Substitutions in a minibinder against a Methylocaldum peptidase M15A domain protein

The target was the peptidase M15A C-terminal domain-containing protein from Methylocaldum.

Target sequence: MEAQMAPESRRTPTKAANALLTLFAILLSSPSSEASEEIGLVAGTHSLLKSQPPIAVKKGAILAGLDRRMYFALQKARRVWSRYGKLLVVTSGLDGRHKKGSLHYVGLAVDLRSRYFAPSTRRTVTRELRRNLGDEFQVIDEKHHIHVEFDP

Starting binder sequence: SEKIIKEIKKLNKKLKKLTSKKAPKFEEYQFSPDLITYLYAENKDFAKEFLNVSDEELEKYLDMSKEDLKKSKKIMKEIKKLKKELLKQ

Computed backbone of the complex, before any changes:
């Protein structure tokens, strides 16, 4: 497990004293579709896990309390962002100030970093995520982030 | 619906009290200790898969008594009931 990814030009270190690890520890797989079916090996005594793209969480974002369906959405999103060469960064979950009644407050919404996409790419990413999630989710392009909520 | 959201916010506050002070903190782009605790209480296997970590790594970051874990699971069950009610509207 030990590889880490830095979004943008910033470096995100692995956890200090560290236990958290490793992406590029590497994949024995052949084609990308076959790689997505297996769990890759991480260094040490870890399970044989094919790497999935990591999900980073911006400082201050709170995901504890996030609904399981939103974690499903993040699993889809990590694959979409990876196809466009970006580390998915969750910029907001249950944290922050939102309008009264916001689904953020109950763990039914997240904001995803999108400022590193050109506008046309951002629109394509938004459409792709919307297609992968289906109509129980609302996926809204808000320019510097993409807002996702479960609202069937 | 505002009443249900208010109650869920209260329960999430109580849950955070059980977790955030007892778990080590992570770097900015890593999962927080309270998220790890929450996912583990929900389902250990799901937590491992989502976090992409080993059993050893998960146990190392889980700094929570069995009593607090039980309390956390009870609170999460109540939140699930309230969310079901909220989504029916």
């Amino acid at each position: 497990m030990e590889a880490q990814m830095a979004p943008e030009s910033r470096r995100t270190p692995t956890k200090a004293a560290n236990a958290l690890l490793t992406l590029f520890a590497i994949l024995l797989s052949s084609p990308s579709s076959e790689a997505s079916e297996e769990i890759g090996l991480v260094a040490g005594t870890h399970s044989l896990l094919k790497s999935q793209p990591p999900i980073a969480v911006k400082k201050g974002a709170i995901l504890a309390g996030l609904d399981r369906r939103m974690y499903f959405a993040l699993q889809k999103a990590r694959r979409v962002w990876s196809r466009y060469g970006k580390l998915l960064v969750v910029t907001s979950g249950l944290d922050g100030r939102h309008k009264k009644g916001s689904l953020h407050y109950v763990g039914l919404a997240v904001d995803l970093r999108s400022r590193y996409f050109a506008p046309s790419t951002r629109r394509t990413v938004t459409r792709e995520l919307r297609r992968n999630l289906g109509d129980e989710f609302q996926v809204i392009d808000e320019k510097h982030h993409i807002h996702v909520e479960f609202d069937p | 619906s505002e009443k249900i959201i208010k109650e869920i916010k209260k329960l999430n506050k109580k849950l955070k009290k059980l977790t955030s002070k007892k778990a080590p903190k992570f770097e900015e782009y890593q999962f927080s200790p309270d998220l790890i605790t929450y996912l583990y209480a929900e389902n250990k296997d799901f937590a491992k898969e989502f976090l992409n970590v080993s059993d050893e790594e998960l146990e190392k970051y889980l700094d929570m008594s069995k009593e607090d874990l039980k309390k956390s699971k009870k609170i999460m069950k109540e939140i699930k009931k309230l969310k079901k009610e909220l989504l029916k509207q």

All structures and outcomes described here were computed from models of the binding interface, not measured.

The first mutant, Ser32→Pro, altered a binder loop residue that had no consistent contact with the target. Predicted binding was stronger, and this became the running best. Pro32 rested against target Val57 in a shifted pose, its ring probably adding nonpolar contact while stiffening the loop.

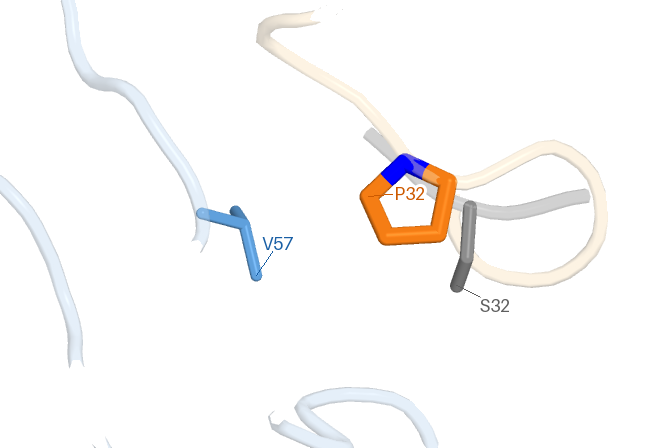
Ser32→Pro beside target Val57, with the old side chain in gray, the new one in orange and target residues in blue. Throughout, dashed lines are the polar contacts of just the one model drawn; the description keeps to bonds found in a majority of the models.

Glu49→Asn replaced a helix 3 residue whose backbone hydrogen-bonded to target Gln52. The mutant was predicted to bind worse. Asn49 only grazed target Gln75, and the binder moved, losing the salt bridge from its Glu42 to target Arg68, which may account for part of the cost.

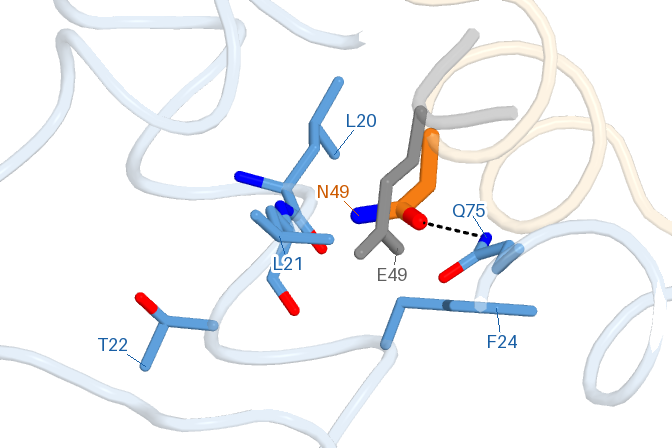
Glu49→Asn with target Leu20, Leu21, Thr22, Phe24 and Gln75, the old binder overlaid on the new pose.

In the same helix, Phe46→Ile removed a ring that lay against target Arg68 and Tyr71. Predicted binding was much weaker. Ile46 reached only Arg68, and as the pose changed, binder Tyr38, Glu42 and Phe50 also lost contacts. The shorter, branched side chain apparently could not support this patch.

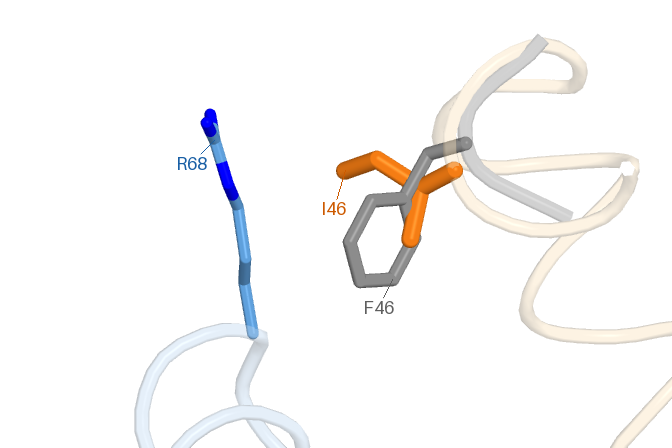
Phe46→Ile with target Arg68, the old binder overlaid on the new pose.

Phe50→Asp/Asn52→Tyr changed helix 3 and the following loop. Phe50 had nestled among target Ile55, Tyr71, Leu74 and Gln75, its backbone hydrogen-bonded to Arg78, while Asn52 brushed target Ser51 and Gln52. By the model, this mutant was far less likely to bind. It could not be placed reliably; a charge in a largely hydrophobic site was the likely cause, although Tyr52 may have contributed.

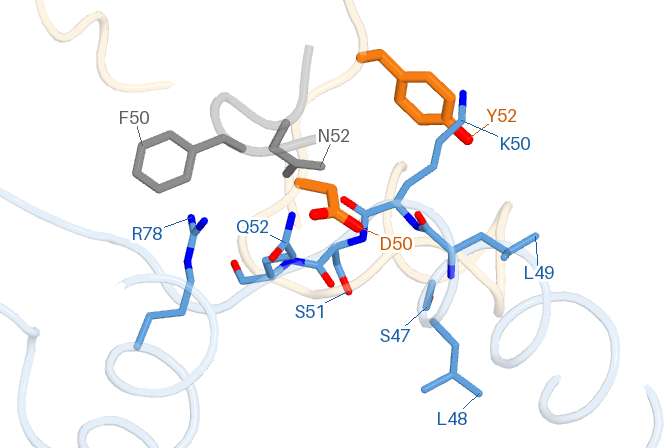
Phe50→Asp/Asn52→Tyr overlaid on the earlier pose, with target Ser47 to Gln52 and Arg78.

Asn52→Glu changed only the loop residue that brushed target Ser51 and Gln52. Predicted binding weakened. In a shifted pose, Glu52 lay against target Lys50 and hydrogen-bonded to Ser51 and Gln52, gains that did not explain the result.

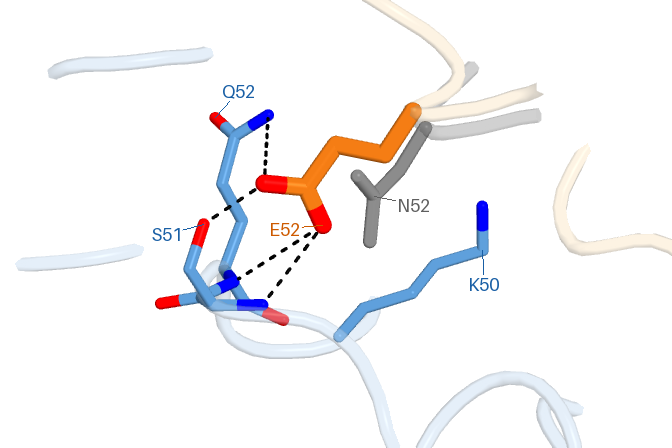
Asn52→Glu with target Lys50, Ser51 and Gln52, the old binder overlaid on the new pose.

Glu49→Ser returned to the residue whose backbone bonded to target Gln52. The mutant was less likely to bind, by the model. Ser49 made no lasting contact and the pose moved. As with asparagine, losing glutamate may have disturbed the placement that allowed the backbone bond.

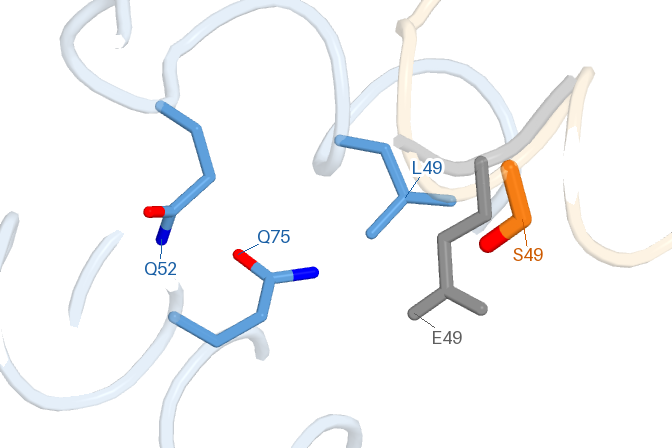
Glu49→Ser with target Leu49, Gln52 and Gln75.

In helix 2, Leu35→Asp replaced a side chain seated against target Leu63 and Tyr71. This mutant was predicted to bind far worse. No dependable pose emerged, probably because burying a carboxylate on this nonpolar surface would strip away its water without compensation.

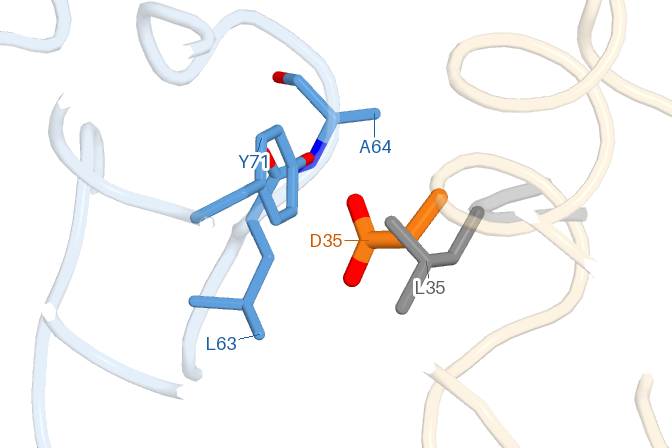
Leu35→Asp overlaid on the earlier pose, with target Leu63, Ala64 and Tyr71.

Glu2→Gln/Glu42→Gln neutralized residues in helices 1 and 2 that formed salt bridges with target Lys100 and Arg68, respectively. Predicted binding fell sharply. The binder shifted, with Gln2 skimming target Lys100 and Gly101 and Gln42 merely resting on Arg68. Lost charge pairing was a plausible cause, but the two substitutions were not tested separately.

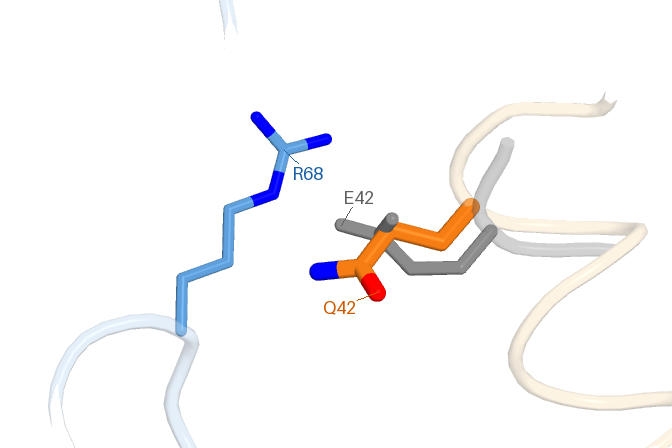
Glu42→Gln with target Arg68, the old binder overlaid on the new pose.

Gln30→Glu/Phe50→Lys altered a loop residue in light contact with target Val57 and the ring set among target Ile55, Tyr71, Leu74 and Gln75. The model made binding much less likely and gave no reliable placement. Positive charge seemed to suit position 50 no better than negative, though an effect of Glu30 could not be excluded.

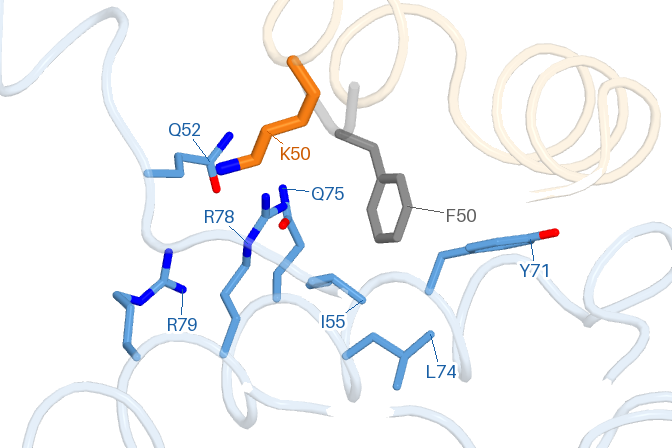
Phe50→Lys overlaid on the earlier pose, with target residues including Ile55, Tyr71, Leu74, Gln75 and Arg78.

Phe46→Trp enlarged the ring lying against target Arg68 and Tyr71. Predicted binding was weaker. Trp46 kept both partners, but the pose shifted and binder Glu42 lost its salt bridge to Arg68. The penalty was milder than with isoleucine, suggesting that the site preferred an aromatic ring of phenylalanine's size.

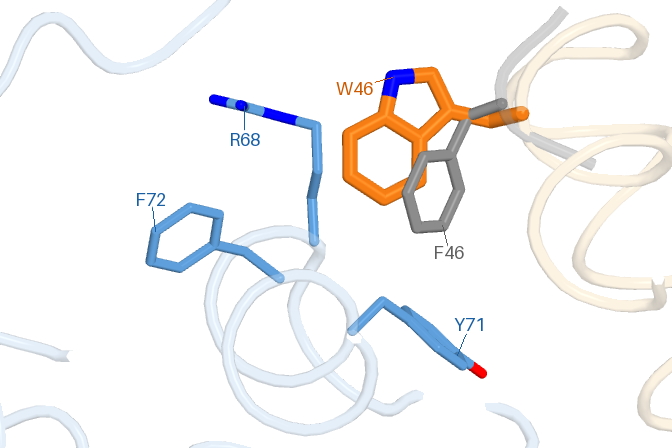
Phe46→Trp with target Arg68, Tyr71 and Phe72.

In helix 5, Lys83→Gln replaced a residue that formed a salt bridge with target Asp67 and touched Leu108. The mutant was predicted to bind better, and Gln83 joined Pro32 in the running best. Gln83 hydrogen-bonded to the backbone of target Gly65 and lay against Val106. In the shifted pose, binder Ile5 left target Gly101 and Val106 for Tyr105, and binder Ile8 also left Val106. Binder Lys9 bonded to the backbone of target Gly96, and binder Asn12 met target Ile62. The gain may have reflected this wider rearrangement as much as the new amide.

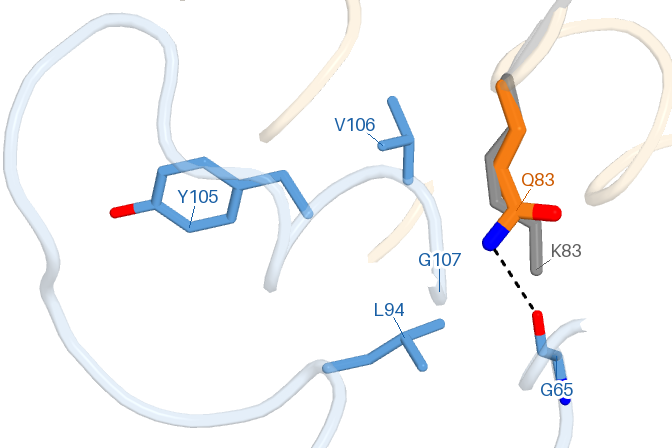
Lys83→Gln with target Gly65, Leu94, Tyr105, Val106 and Gly107, the old binder overlaid on the new pose.

Phe31→Leu/Phe50→Asn replaced two rings touching target Ile55, one in a loop and the other also contacting Tyr71, Leu74 and Gln75. Predicted binding was far weaker, with no trustworthy pose. Even an uncharged polar residue seemed a poor replacement for Phe50, although Leu31 may have shared responsibility.

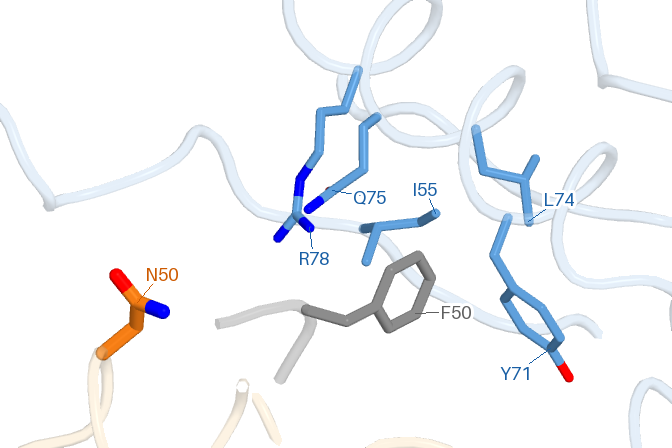
Phe50→Asn overlaid on the earlier pose, with target Ile55, Tyr71, Leu74, Gln75 and Arg78.

Leu35→Phe/Asn43→Asp changed the leucine against target Leu63 and Tyr71 and a loop residue without a regular partner. This mutant was more likely to bind, by the model, and became the running best. Phe35 kept both contacts, and Asp43 formed a salt bridge with target Arg68. Binder Phe31 reached target Val57, while binder Glu42 and Gln83 gained hydrogen bonds to target Tyr71 and the Tyr105 backbone, respectively; binder Tyr38 lost contact with Tyr71. Fuller packing, the new charge pair or both could have been responsible.

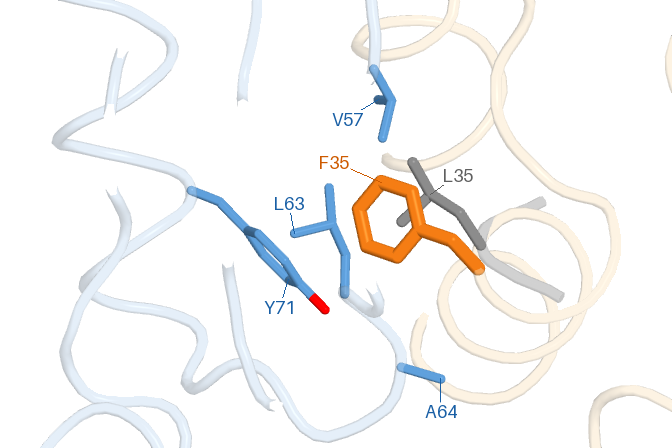
Leu35→Phe with target Val57, Leu63, Ala64 and Tyr71.

Phe35→Asp replaced the new ring against target Leu63 and Tyr71. The mutant was predicted to bind much worse and could not be positioned with confidence. Together with the earlier aspartate here, this pointed to a need for a hydrophobic side chain.

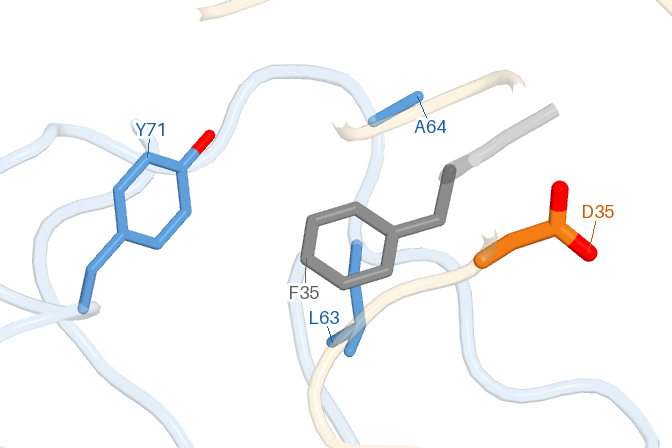
Phe35→Asp overlaid on the earlier pose, with target Leu63, Ala64 and Tyr71.

Tyr38→His altered a helix 2 residue that covered target Ala64 and Gly65 and hydrogen-bonded to the Leu66 backbone. Predicted binding was weaker. His38 kept the Ala64 contact and the backbone bond and added a bond to target Tyr71, while binder Met76 and Lys80 gained contacts with target Ala64 and Leu66. The smaller ring no longer covered Gly65, a loss that perhaps outweighed these additions.

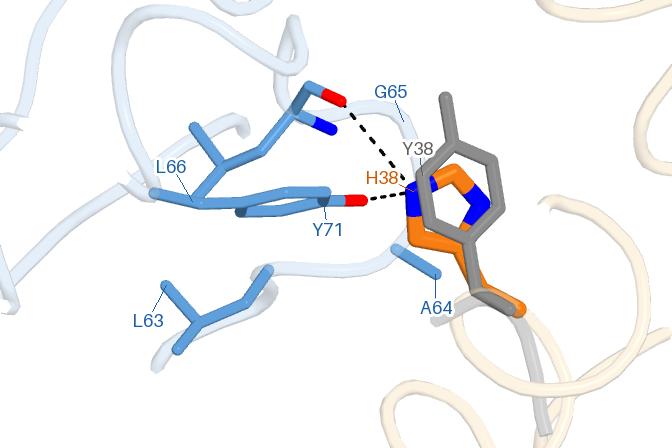
Tyr38→His with target Leu63, Ala64, Gly65, Leu66 and Tyr71.

Lys60→Glu reversed a charge in helix 4 that had no persistent target contact. Predicted binding was essentially unchanged, and the running best kept its lysine. Glu60 also found no partner, presumably because it lay away from the interface.

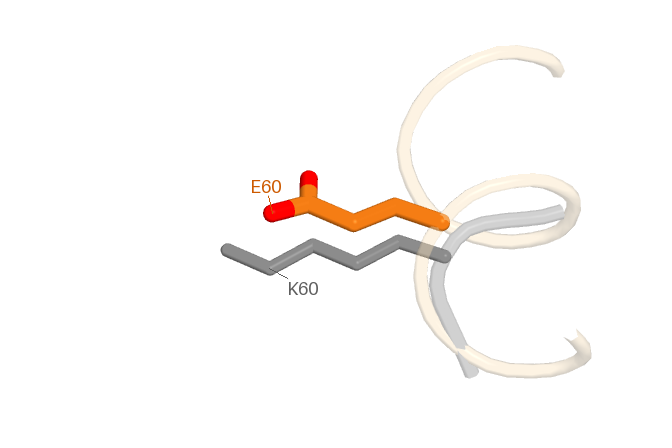
Lys60→Glu, the old binder overlaid on the new pose, with no target residue near enough to draw.

The best design overall carried Ser32→Pro/Leu35→Phe/Asn43→Asp/Lys83→Gln. It was predicted to bind far better than the starting binder, through a confidently modelled interface.

Final binder sequence: SEKIIKEIKKLNKKLKKLTSKKAPKFEEYQFPPDFITYLYAEDKDFAKEFLNVSDEELEKYLDMSKEDLKKSKKIMKEIKKLQKELLKQ

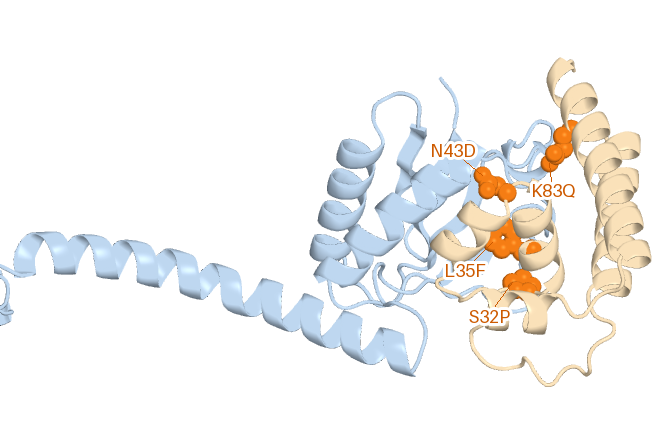
The final complex, with the target in pale blue, the binder in pale orange and the substituted side chains as orange spheres.

The predictions favored a hydrophobic center, with binder Phe35, Leu39, Phe46 and Phe50 gathered around target Tyr71 and reaching Ile55, Leu63 and Leu74. Beside it, they favored binder Pro32 against target Val57, binder Tyr38 over target Ala64 and Gly65, and a neutral amide at binder position 83 to bond with the target backbone. They also preferred glutamate at binder position 49 and acidic residues at 42 and 43 near target Arg68, although the evidence for 42 and 43, like that for phenylalanine at 35 and 50, came from paired substitutions. They argued against aspartate at binder position 35, charged or polar residues at 50, isoleucine or tryptophan at 46, histidine at 38 and glutamate at 52, even though the last two added hydrogen bonds.